Client: What is the target, and where does the binder sit on it?

Consultant: It is a DUF2442 domain-containing protein from Pseudomonadota. The modelled site combines strands with a neighbouring helix and carries many charged side chains.

Client: The binder is a nanobody of 113 residues, and these are the sequences.

Target: MHTHANAEEDRTPEIIPPITPSAPWRVREVEPRPQFRLWVRFNDGTEGDVDMAGLVRSSGAGVFAALRDEMLFRQVRLECGAVTWPGDLDLAPDAMYEAIKVHGEWVVE

Starting nanobody: QVQLVESGGGLVQPGRSLRLSCAASGYTISRRTVAWYRQAPGKQRELVASIYAGGEAVYADSVKGRFTISRDNGKNTVYLQMNSLKPEDTAVYYCNVPARDYWGQGTQVTVSS

Predicted structure:
């Protein structure tokens, strides 16, 4: 019995632009916004907001407390499909993807 | 094909001014954060200034009051006006669009007597 490739066999020529991405949870775009928010878009076209204000301002922020410095927050970039800041601070793209896929946003605690 | 092209760098004496331009082609930057970074030899690249799509800007303390970032969305271009230049401002200046991690090739600014 033939397995159905869920690249949908065969609507997935080898060099097609990526509606069928390997690793759909990789972030393709990130835009910083005021108040410790981000907008992101993933490889599969899913997009949504990330609200980091609660995490960044909390007593439990840990290493993310550094992002209270807006100059650091604005240095967000993409590194290997993950939202990243200097100092190797990053957000897990799979957790972000799951939250945004289900709820349209990720409120990070 | 997306390209960010910086221009306007050069050799100037301390106290003088330069205006850098970052012109984007193949990508519209009007709704995007754009930033200027610089890197001096042997040093890490540092953020100099950043402007949100809505026009709100921030600056590194070392340049605040001397540098101004601005945009002209009709020309798909962002500028860095650099006044009262100091030898410490000597660096390659890079334009960056974080949304897609686009970088220009850089333009050299040298401040020397």
């Amino acid at each position: 019995m033939h397995t159905h490739a869920n690249a949908e066999e065969d609507r997935t020529p080898e060099i097609i632009p990526p509606i069928t991405p390997s690793a759909p949870w990789r972030v393709r775009e990130v835009e910083p916004r005021p108040q410790f928010r981000l907008w992101v878009r993933f490889n599969d076209g899913t997009e949504g907001d990330v609200d980091m204000a609660g995490l960044v301002r909390s007593s439990g922020a840990g290493v993310f407390a550094a992002l209270r410095d807006e100059m650091l927050f604005r240095q967000v970039r993409l590194e290997c499909g993950a939202v990243t800041w200097p100092g190797d601070l990053d957000l897990a793209p799979d957790a972000m993807y799951e939250a945004i896929k289900v709820h349209g946003e990720w409120v990070v605690e | 094909q997306v390209q960010l092209v910086e221009s306007g760098g050069g050799l100037v004496q301390p106290g003088r001014s330069l205006r850098l331009s970052c012109a984007a082609s193949g990508y519209t930057i009007s709704r995007r954060t754009v930033a200027w970074y610089r890197q001096a030899p042997g040093k890490q690249r540092e953020l100099v200034a950043s402007i949100y799509a809505g026009g709100e800007a921030v600056y590194a303390d070392s340049v605040k009051g001397r540098f101004t970032i601005s945009r002209d969305n009709g020309k798909n271009t962002v500028y860095l006006q650099m006044n009262s230049l100091k030898p410490e401002d000597t660096a390659v200046y890079y334009c960056n669009v974080p949304a897609r991690d686009y970088w220009g090739q850089g333009t050299q600014v040298t401040v020397s007597s």

Consultant: Numbering runs sequentially along each chain, without an antibody scheme. Every structure and change in binding here is computed rather than measured. Each candidate is built from, and compared with, the best so far, which we call the working design.

Client: Binder Arg32 in CDR1 forms a salt bridge with target Glu29, and binder Ser50 in CDR2 has a backbone hydrogen bond to target Arg74. Briefly: Arg32 to Ser with Ser50 to Tyr, and binding?

Consultant: The pair is predicted to impair it severely. No reliable pose emerges, so there are no new contacts to read. A tyrosine ring may crowd target Arg74, but either replacement could be responsible.

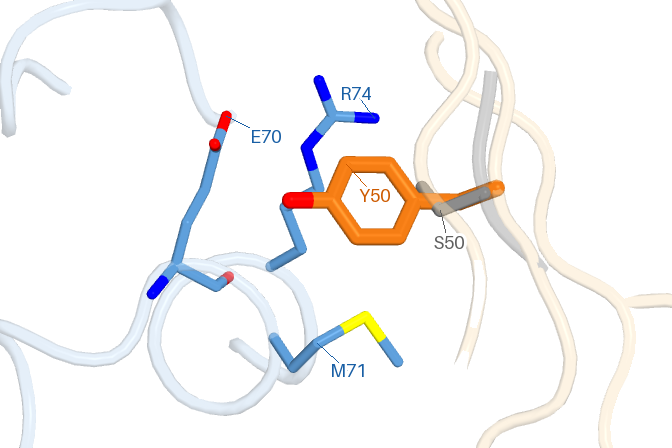
Binder Ser50 to Tyr is overlaid on the earlier pose near target Glu70, Met71 and Arg74, with the old side chain gray, the new one orange and target residues blue. Throughout, dashed lines are the polar contacts of just the one model drawn; the text goes by what most predictions agree on, which may be fewer bonds.

Client: Binder Asp101 in CDR3 only grazes target Arg77 and Leu78. Does Asp101 to Glu, together with Arg32 to Tyr and Ser50 to Tyr, improve affinity?

Consultant: No, predicted affinity drops sharply, and the binder's placement is uncertain. Tyr50 is common to both candidates, which makes it a suspect without isolating it.

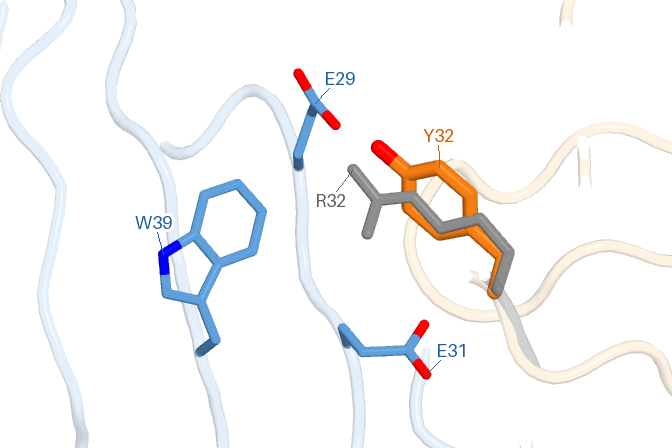
Binder Arg32 to Tyr is overlaid on the earlier pose near target Glu29, Glu31 and Trp39.

Client: Binder Ile51 brushes target Arg74. Binder Glu56 hydrogen-bonds to that arginine through its backbone and lies near the like charge of target Glu70. Gain, loss or no change from Arg32 to Lys, Ile51 to Trp and Glu56 to Met?

Consultant: A large predicted loss, with no dependable pose. Keeping a positive charge at 32 and removing a possible repulsion are not enough here. The bulky tryptophan might distort CDR2.

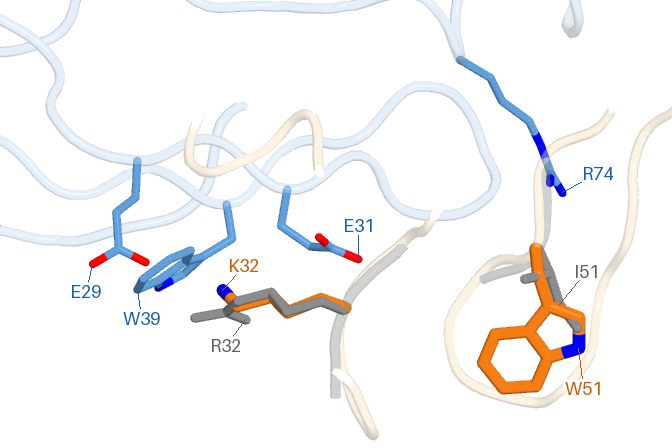
Binder Arg32 to Lys and Ile51 to Trp are overlaid on the earlier pose near target Glu29, Glu31 and Arg74.

Client: Binder Val58 rests against target Met71 and Arg74, while binder Ala57 just reaches that arginine. Is Ala57 to Pro with Val58 to Gly favourable?

Consultant: No, it is computed to be strongly unfavourable, and the complex is unresolved. Glycine removes a packing side chain and proline restricts the backbone, so either could unsettle this stretch.

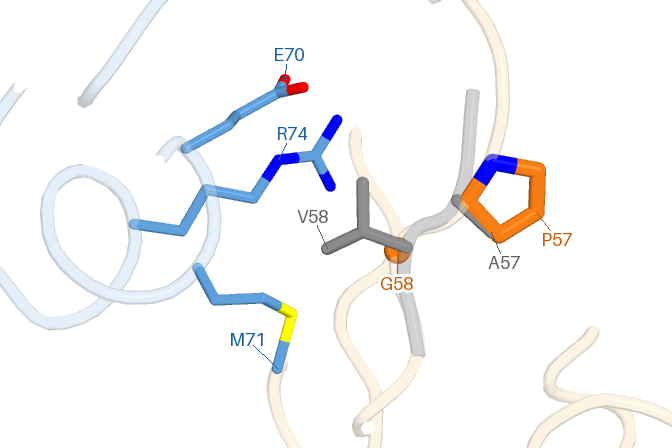
Binder Ala57 to Pro and Val58 to Gly are overlaid on the earlier pose near target Glu70, Met71 and Arg74.

Client: In the binder's CDR3, Pro98 lightly touches target Val30 and Val76, and Arg100 leans on target Glu29. Do Pro98 to Phe and Arg100 to Lys improve complementarity?

Consultant: No, modelled binding worsens greatly, leaving no trustworthy contacts. Lysine keeps the charge, so I suspect the exchange of a loop-shaping proline for a large ring.

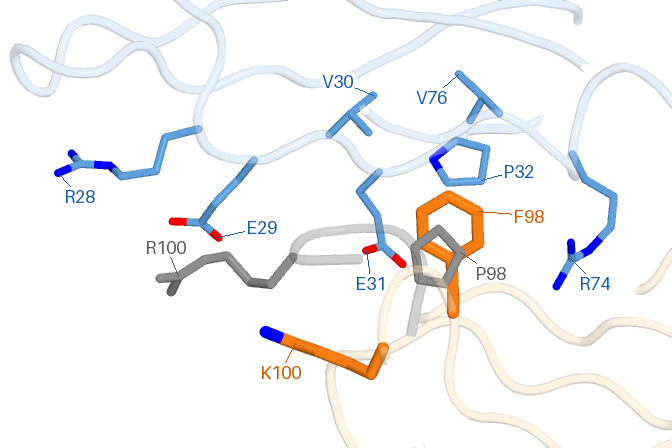
Binder Pro98 to Phe and Arg100 to Lys appear with target Glu29, Val30 and Val76.

Client: Binder Ala99 forms a backbone-to-backbone hydrogen bond with target Val30. Is a candidate with Ala99 to Tyr and Val58 to Tyr an improvement over the working design?

Consultant: No, it is a long step backward in the predictions, without a credible pose. Both positions lie directly against the target and may lack room for aromatic rings.

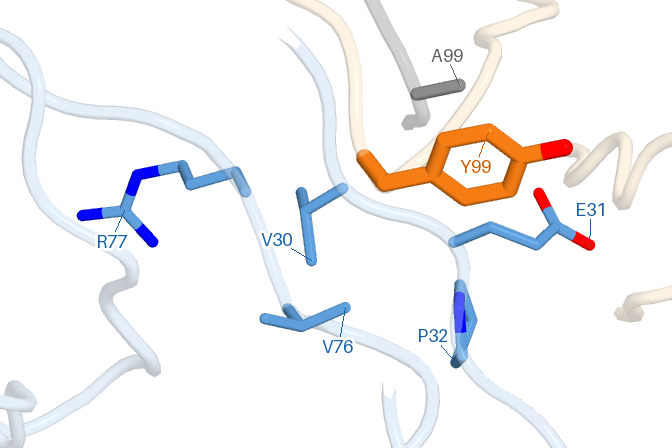
Binder Ala99 to Tyr is overlaid on the earlier pose near target Val30, Glu31 and Val76.

Client: Binder Tyr52 lies against target Pro32, Arg33, Pro34 and Arg74, and hydrogen-bonds to Arg74. Binder Tyr59 skims target Met71. Briefly: Tyr52 to Thr with Tyr59 to Arg, and binding?

Consultant: They are expected to impair it. The binder adopts a different pose, where Thr52 grazes target Ala92 and Arg59 has no lasting contact. Threonine is probably too small to fill the ring's place.

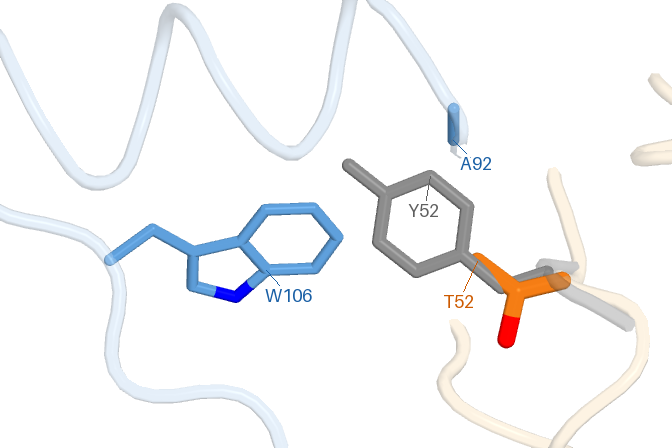
Binder Tyr52 to Thr appears near target Ala92 and Trp106, with the old binder overlaid on the new pose.

Client: Staying with those CDR2 positions, do Ser50 to Tyr, Tyr52 to Ser and Tyr59 to His improve affinity?

Consultant: No, computed affinity falls steeply, and no convincing arrangement appears. A ring at 50 seems no substitute for one at 52, although the histidine may also contribute.

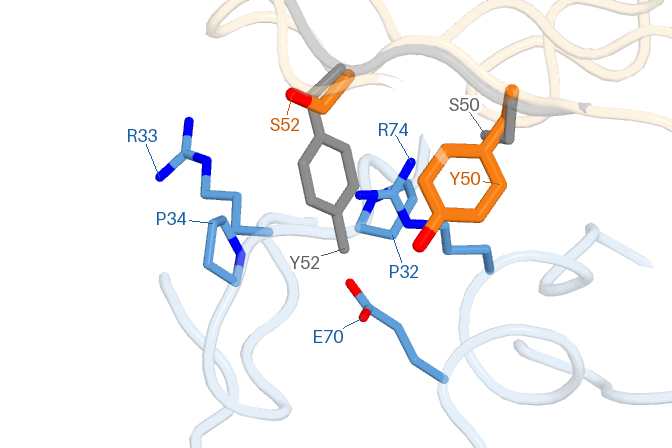
Binder Ser50 to Tyr and Tyr52 to Ser are overlaid on the earlier pose near target Pro32, Pro34 and Arg74.

Client: Binder Thr28 and Ala53 have no consistent contact with the target. Gain, loss or no change from Thr28 to Asp and Ala53 to Pro?

Consultant: A heavy predicted loss, with the pose in doubt. The contacts do not explain it. Proline might bend the loop that presents binder Tyr52.

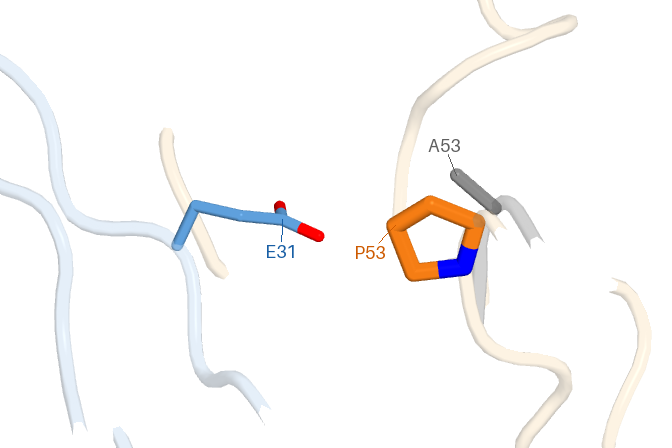
Binder Ala53 to Pro is overlaid on the earlier pose near target Glu31.

Client: Is Thr28 to Asp favourable when paired with Arg100 to Glu, at the binder position resting on target Glu29?

Consultant: No, the prediction is highly unfavourable and offers no reliable placement. Added negative charge could be repelled by target Glu29 and Glu31.

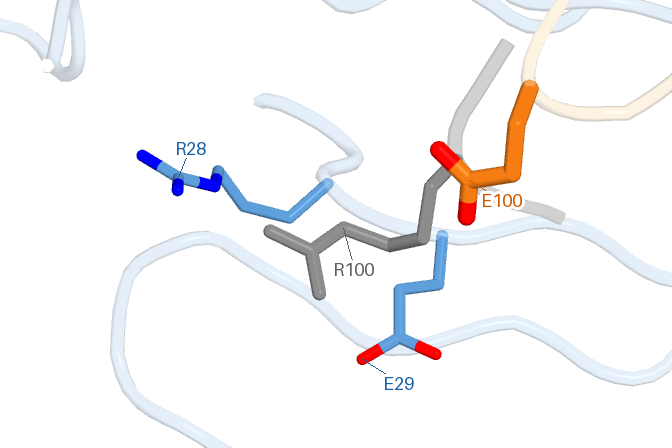
Binder Arg100 to Glu appears with target Arg28 and Glu29.

Client: Does Arg100 to Glu improve complementarity alongside Tyr52 to Glu, which replaces the ring lying on the target's prolines?

Consultant: No, expected binding is much worse, again without a settled pose. Glutamate is probably a poor partner for those nonpolar rings, and the possible repulsion at binder position 100 remains.

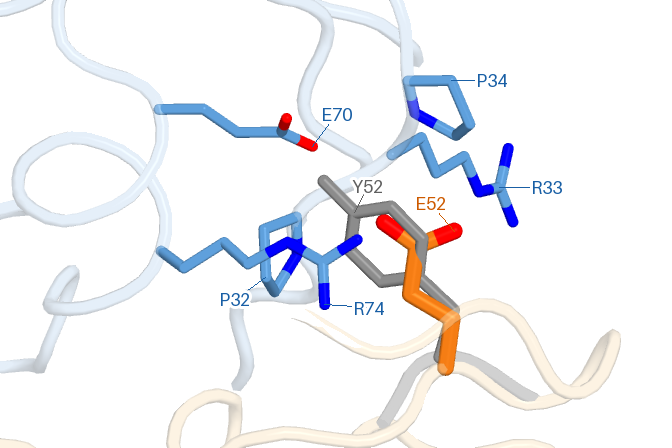
Binder Tyr52 to Glu is overlaid on the earlier pose near target Pro32, Arg33, Pro34 and Arg74.

Client: The working design is still the starting nanobody. Its Arg32 pairs with target Glu29, its Thr33 hydrogen-bonds to target Glu31 and rests on target Pro32, and its Tyr59 skims target Met71. Are Arg32 to Phe, Thr33 to Ser and Tyr59 to Phe an improvement?

Consultant: Yes, a large predicted improvement, and all three enter the working design. Binder Phe32 lies against target Glu31, while Ser33 and Phe59 keep their predecessors' contacts. Binder Tyr27 gains a hydrogen bond to target Glu29. The new packing and bond may more than repay the lost salt bridge, though no single replacement can take the credit.

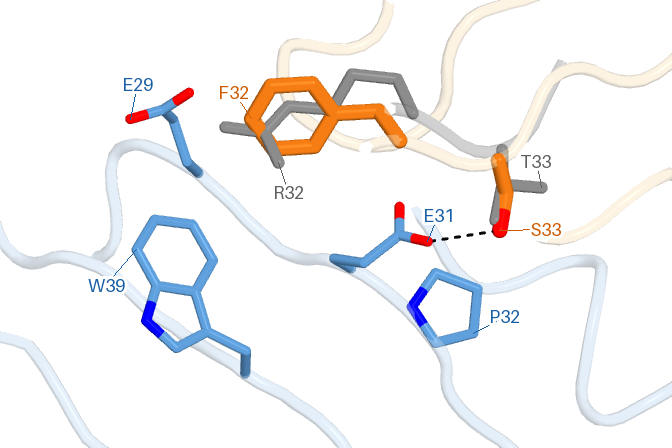
Binder Arg32 to Phe and Thr33 to Ser appear with target Glu29, Glu31, Pro32 and Trp39.

Client: Binder Arg100 now forms a salt bridge with target Glu29 but sits near target Arg28, and binder Ile51 still brushes target Arg74. Briefly: Ile51 to Leu with Arg100 to Gly, and binding?

Consultant: They improve predicted binding, and both carry forward. Leu51 remains a marginal contact, Gly100 makes no stable one, and binder Ser33 gains a hydrogen bond to the backbone of target Pro32. Relieving the repulsion between arginines, or freeing the loop, may outweigh the salt bridge.

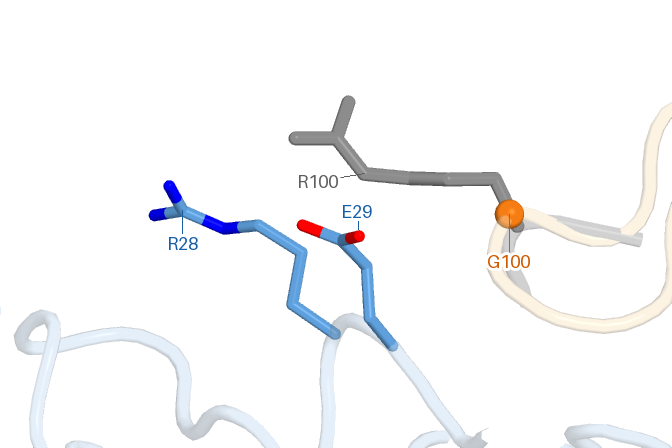
Binder Arg100 to Gly appears with target Arg28 and Glu29.

Client: Does affinity improve with Leu51 back to Ile, plus Ala99 to Val at the backbone link to target Val30?

Consultant: No, modelled affinity drops. Binder Val99 keeps that link and adds packing against target Val30, Glu31 and Trp39, but binder Tyr27 loses its hydrogen bond to target Glu29. The branched side chain may displace its neighbours, though the reversal at 51 could also matter.

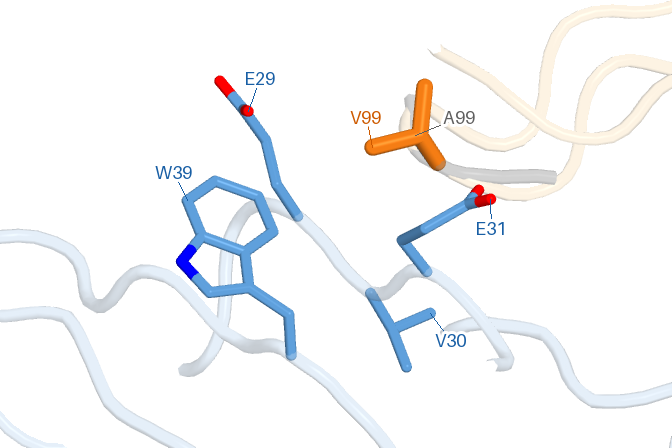
Binder Ala99 to Val appears with target Glu29, Val30, Glu31 and Trp39.

Client: Binder Phe32 lies on target Glu31, and binder Ser50 now nestles against target Arg74, hydrogen-bonding through backbone and side chain. Gain, loss or no change from Phe32 to Tyr and Ser50 to Asp?

Consultant: A large computed loss. Asp50 forms a salt bridge with target Arg74, binder Ser33 and Tyr52 gain hydrogen bonds to that arginine, and Tyr52 also bonds to target Glu70. However, Ser33 loses its packing on target Pro32, and binder Glu56 loses its backbone bond to the arginine. The new polar contacts may not repay that rearrangement or the cost of burying a charge. The added hydroxyl at 32 could share the blame.

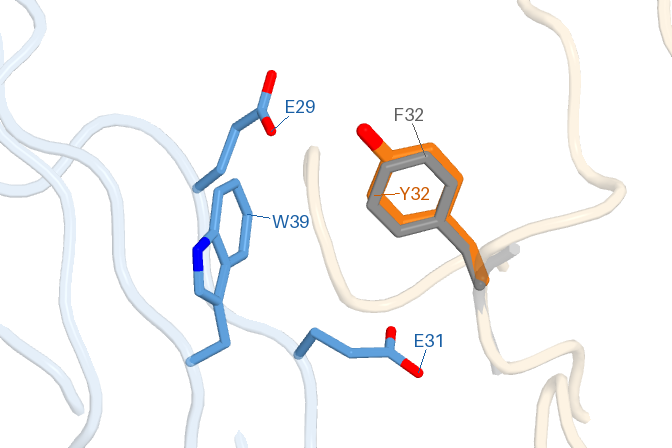
Binder Phe32 to Tyr appears with target Glu29, Glu31 and Trp39.

Client: Binder Ser33 hydrogen-bonds to target Glu31 and Pro32, and binder Val58 sits against target Glu70, Met71 and Arg74. Is Ser33 back to Thr with Val58 to Leu favourable?

Consultant: Yes, it is predicted to be favourable, and both join the working design. Each position keeps the same partners, so the contacts alone do not explain the gain. Slightly larger side chains may fill the space more snugly.

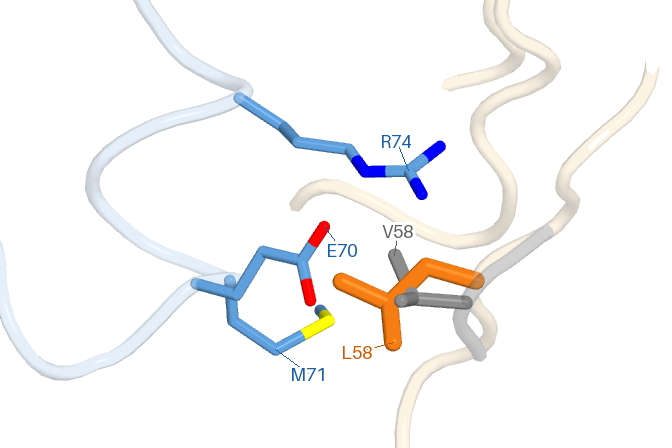
Binder Val58 to Leu appears with target Glu70, Met71 and Arg74.

Client: Binder Ser50 still holds target Arg74, and binder Tyr52 covers target Pro32, Arg33, Pro34 and Arg74. Do Ser50 to Gln and Tyr52 to Phe improve complementarity?

Consultant: No, predicted binding worsens greatly, and the pose shifts. Gln50 only grazes target Gln75, and Phe52 lies on target Met71 and Arg74. Binder Thr33, Tyr37 and Leu47 lose their packing on target Pro32, Gln75 and Met71, respectively. Glutamine may be too long for the serine's niche.

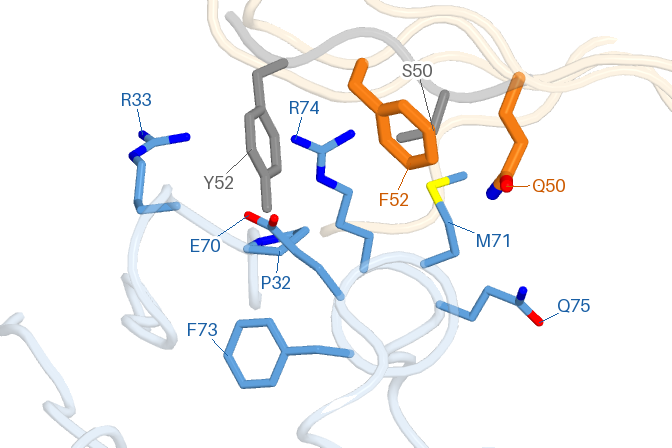
Binder Ser50 to Gln and Tyr52 to Phe appear with target Pro32, Met71, Arg74 and Gln75.

Client: Is Tyr52 to Phe an improvement over the working design when combined with Ala99 to Met, at the binder residue paired with target Val30?

Consultant: No, it is a major step backward in modelled binding. Phe52 retains the ring's contacts, and Met99 keeps the backbone bond while reaching target Glu29 and Trp39. Target Arg74 picks up contacts with binder Thr33, Leu47 and Asn96 but loses the backbone bonds from binder Ser50 and Glu56. Binder Tyr27 also lets go of target Glu29. That happens with Val99 too, suggesting that bulk at 99 is disruptive, although the missing hydroxyl at 52 may matter as well.

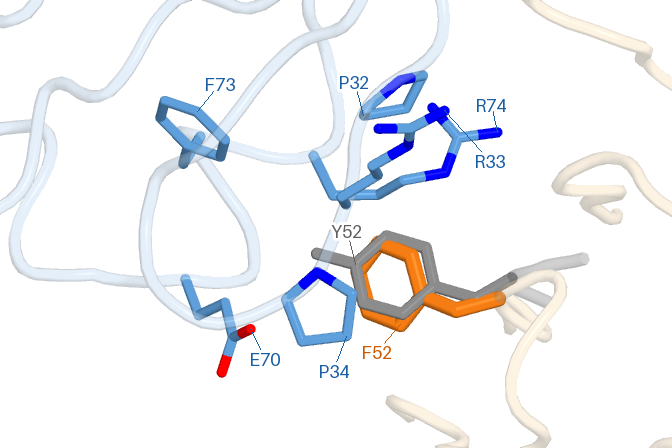
Binder Tyr52 to Phe appears with target Pro32, Arg33, Pro34 and Arg74.

Client: Which design comes out best overall?

Consultant: The one carrying Arg32 to Phe, Ile51 to Leu, Val58 to Leu, Tyr59 to Phe and Arg100 to Gly, with Thr33 restored. It is predicted to bind far better than the start, and its interface is modelled with confidence.

Final nanobody: QVQLVESGGGLVQPGRSLRLSCAASGYTISRFTVAWYRQAPGKQRELVASLYAGGEALFADSVKGRFTISRDNGKNTVYLQMNSLKPEDTAVYYCNVPAGDYWGQGTQVTVSS

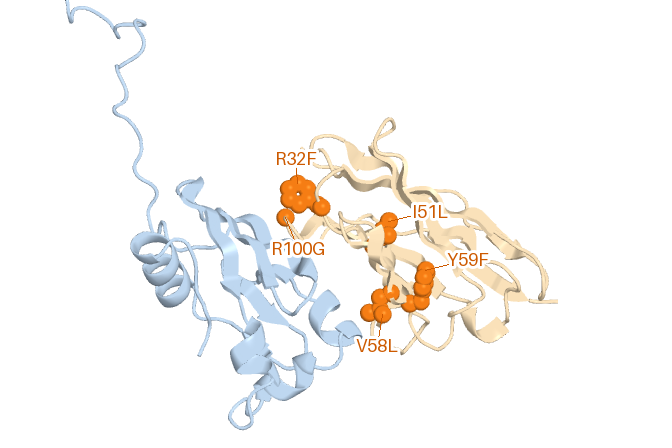
The whole final complex shows the target in pale blue and the binder in pale orange, with side chains that differ from the start as orange spheres.

Client: So what does this target want from a binder?

Consultant: Along the target strand from Glu29 to Pro32, the predictions favour hydrogen bonds from binder Tyr27 and a small hydroxyl residue at 33, phenylalanine packing at 32, and alanine at 99 pairing backbones with target Val30.

Around target Arg74, they favour a small polar serine at binder position 50, the backbone bond from 56, and tyrosine at 52 reaching across to the target's prolines. Leucine suits binder position 58, against the target helix, with support from framework Tyr37 and Leu47.

They disfavour candidates with larger residues at 50 or 99, substitutes for Tyr52, glycine or tyrosine at 58, proline at 53 or 57, or glutamate at 100. Because the replacements always come in groups, each preference is an inference. Overall, predicted binding here seems to depend more on a close fit that preserves the backbone hydrogen bonds than on salt bridges or extra contacts.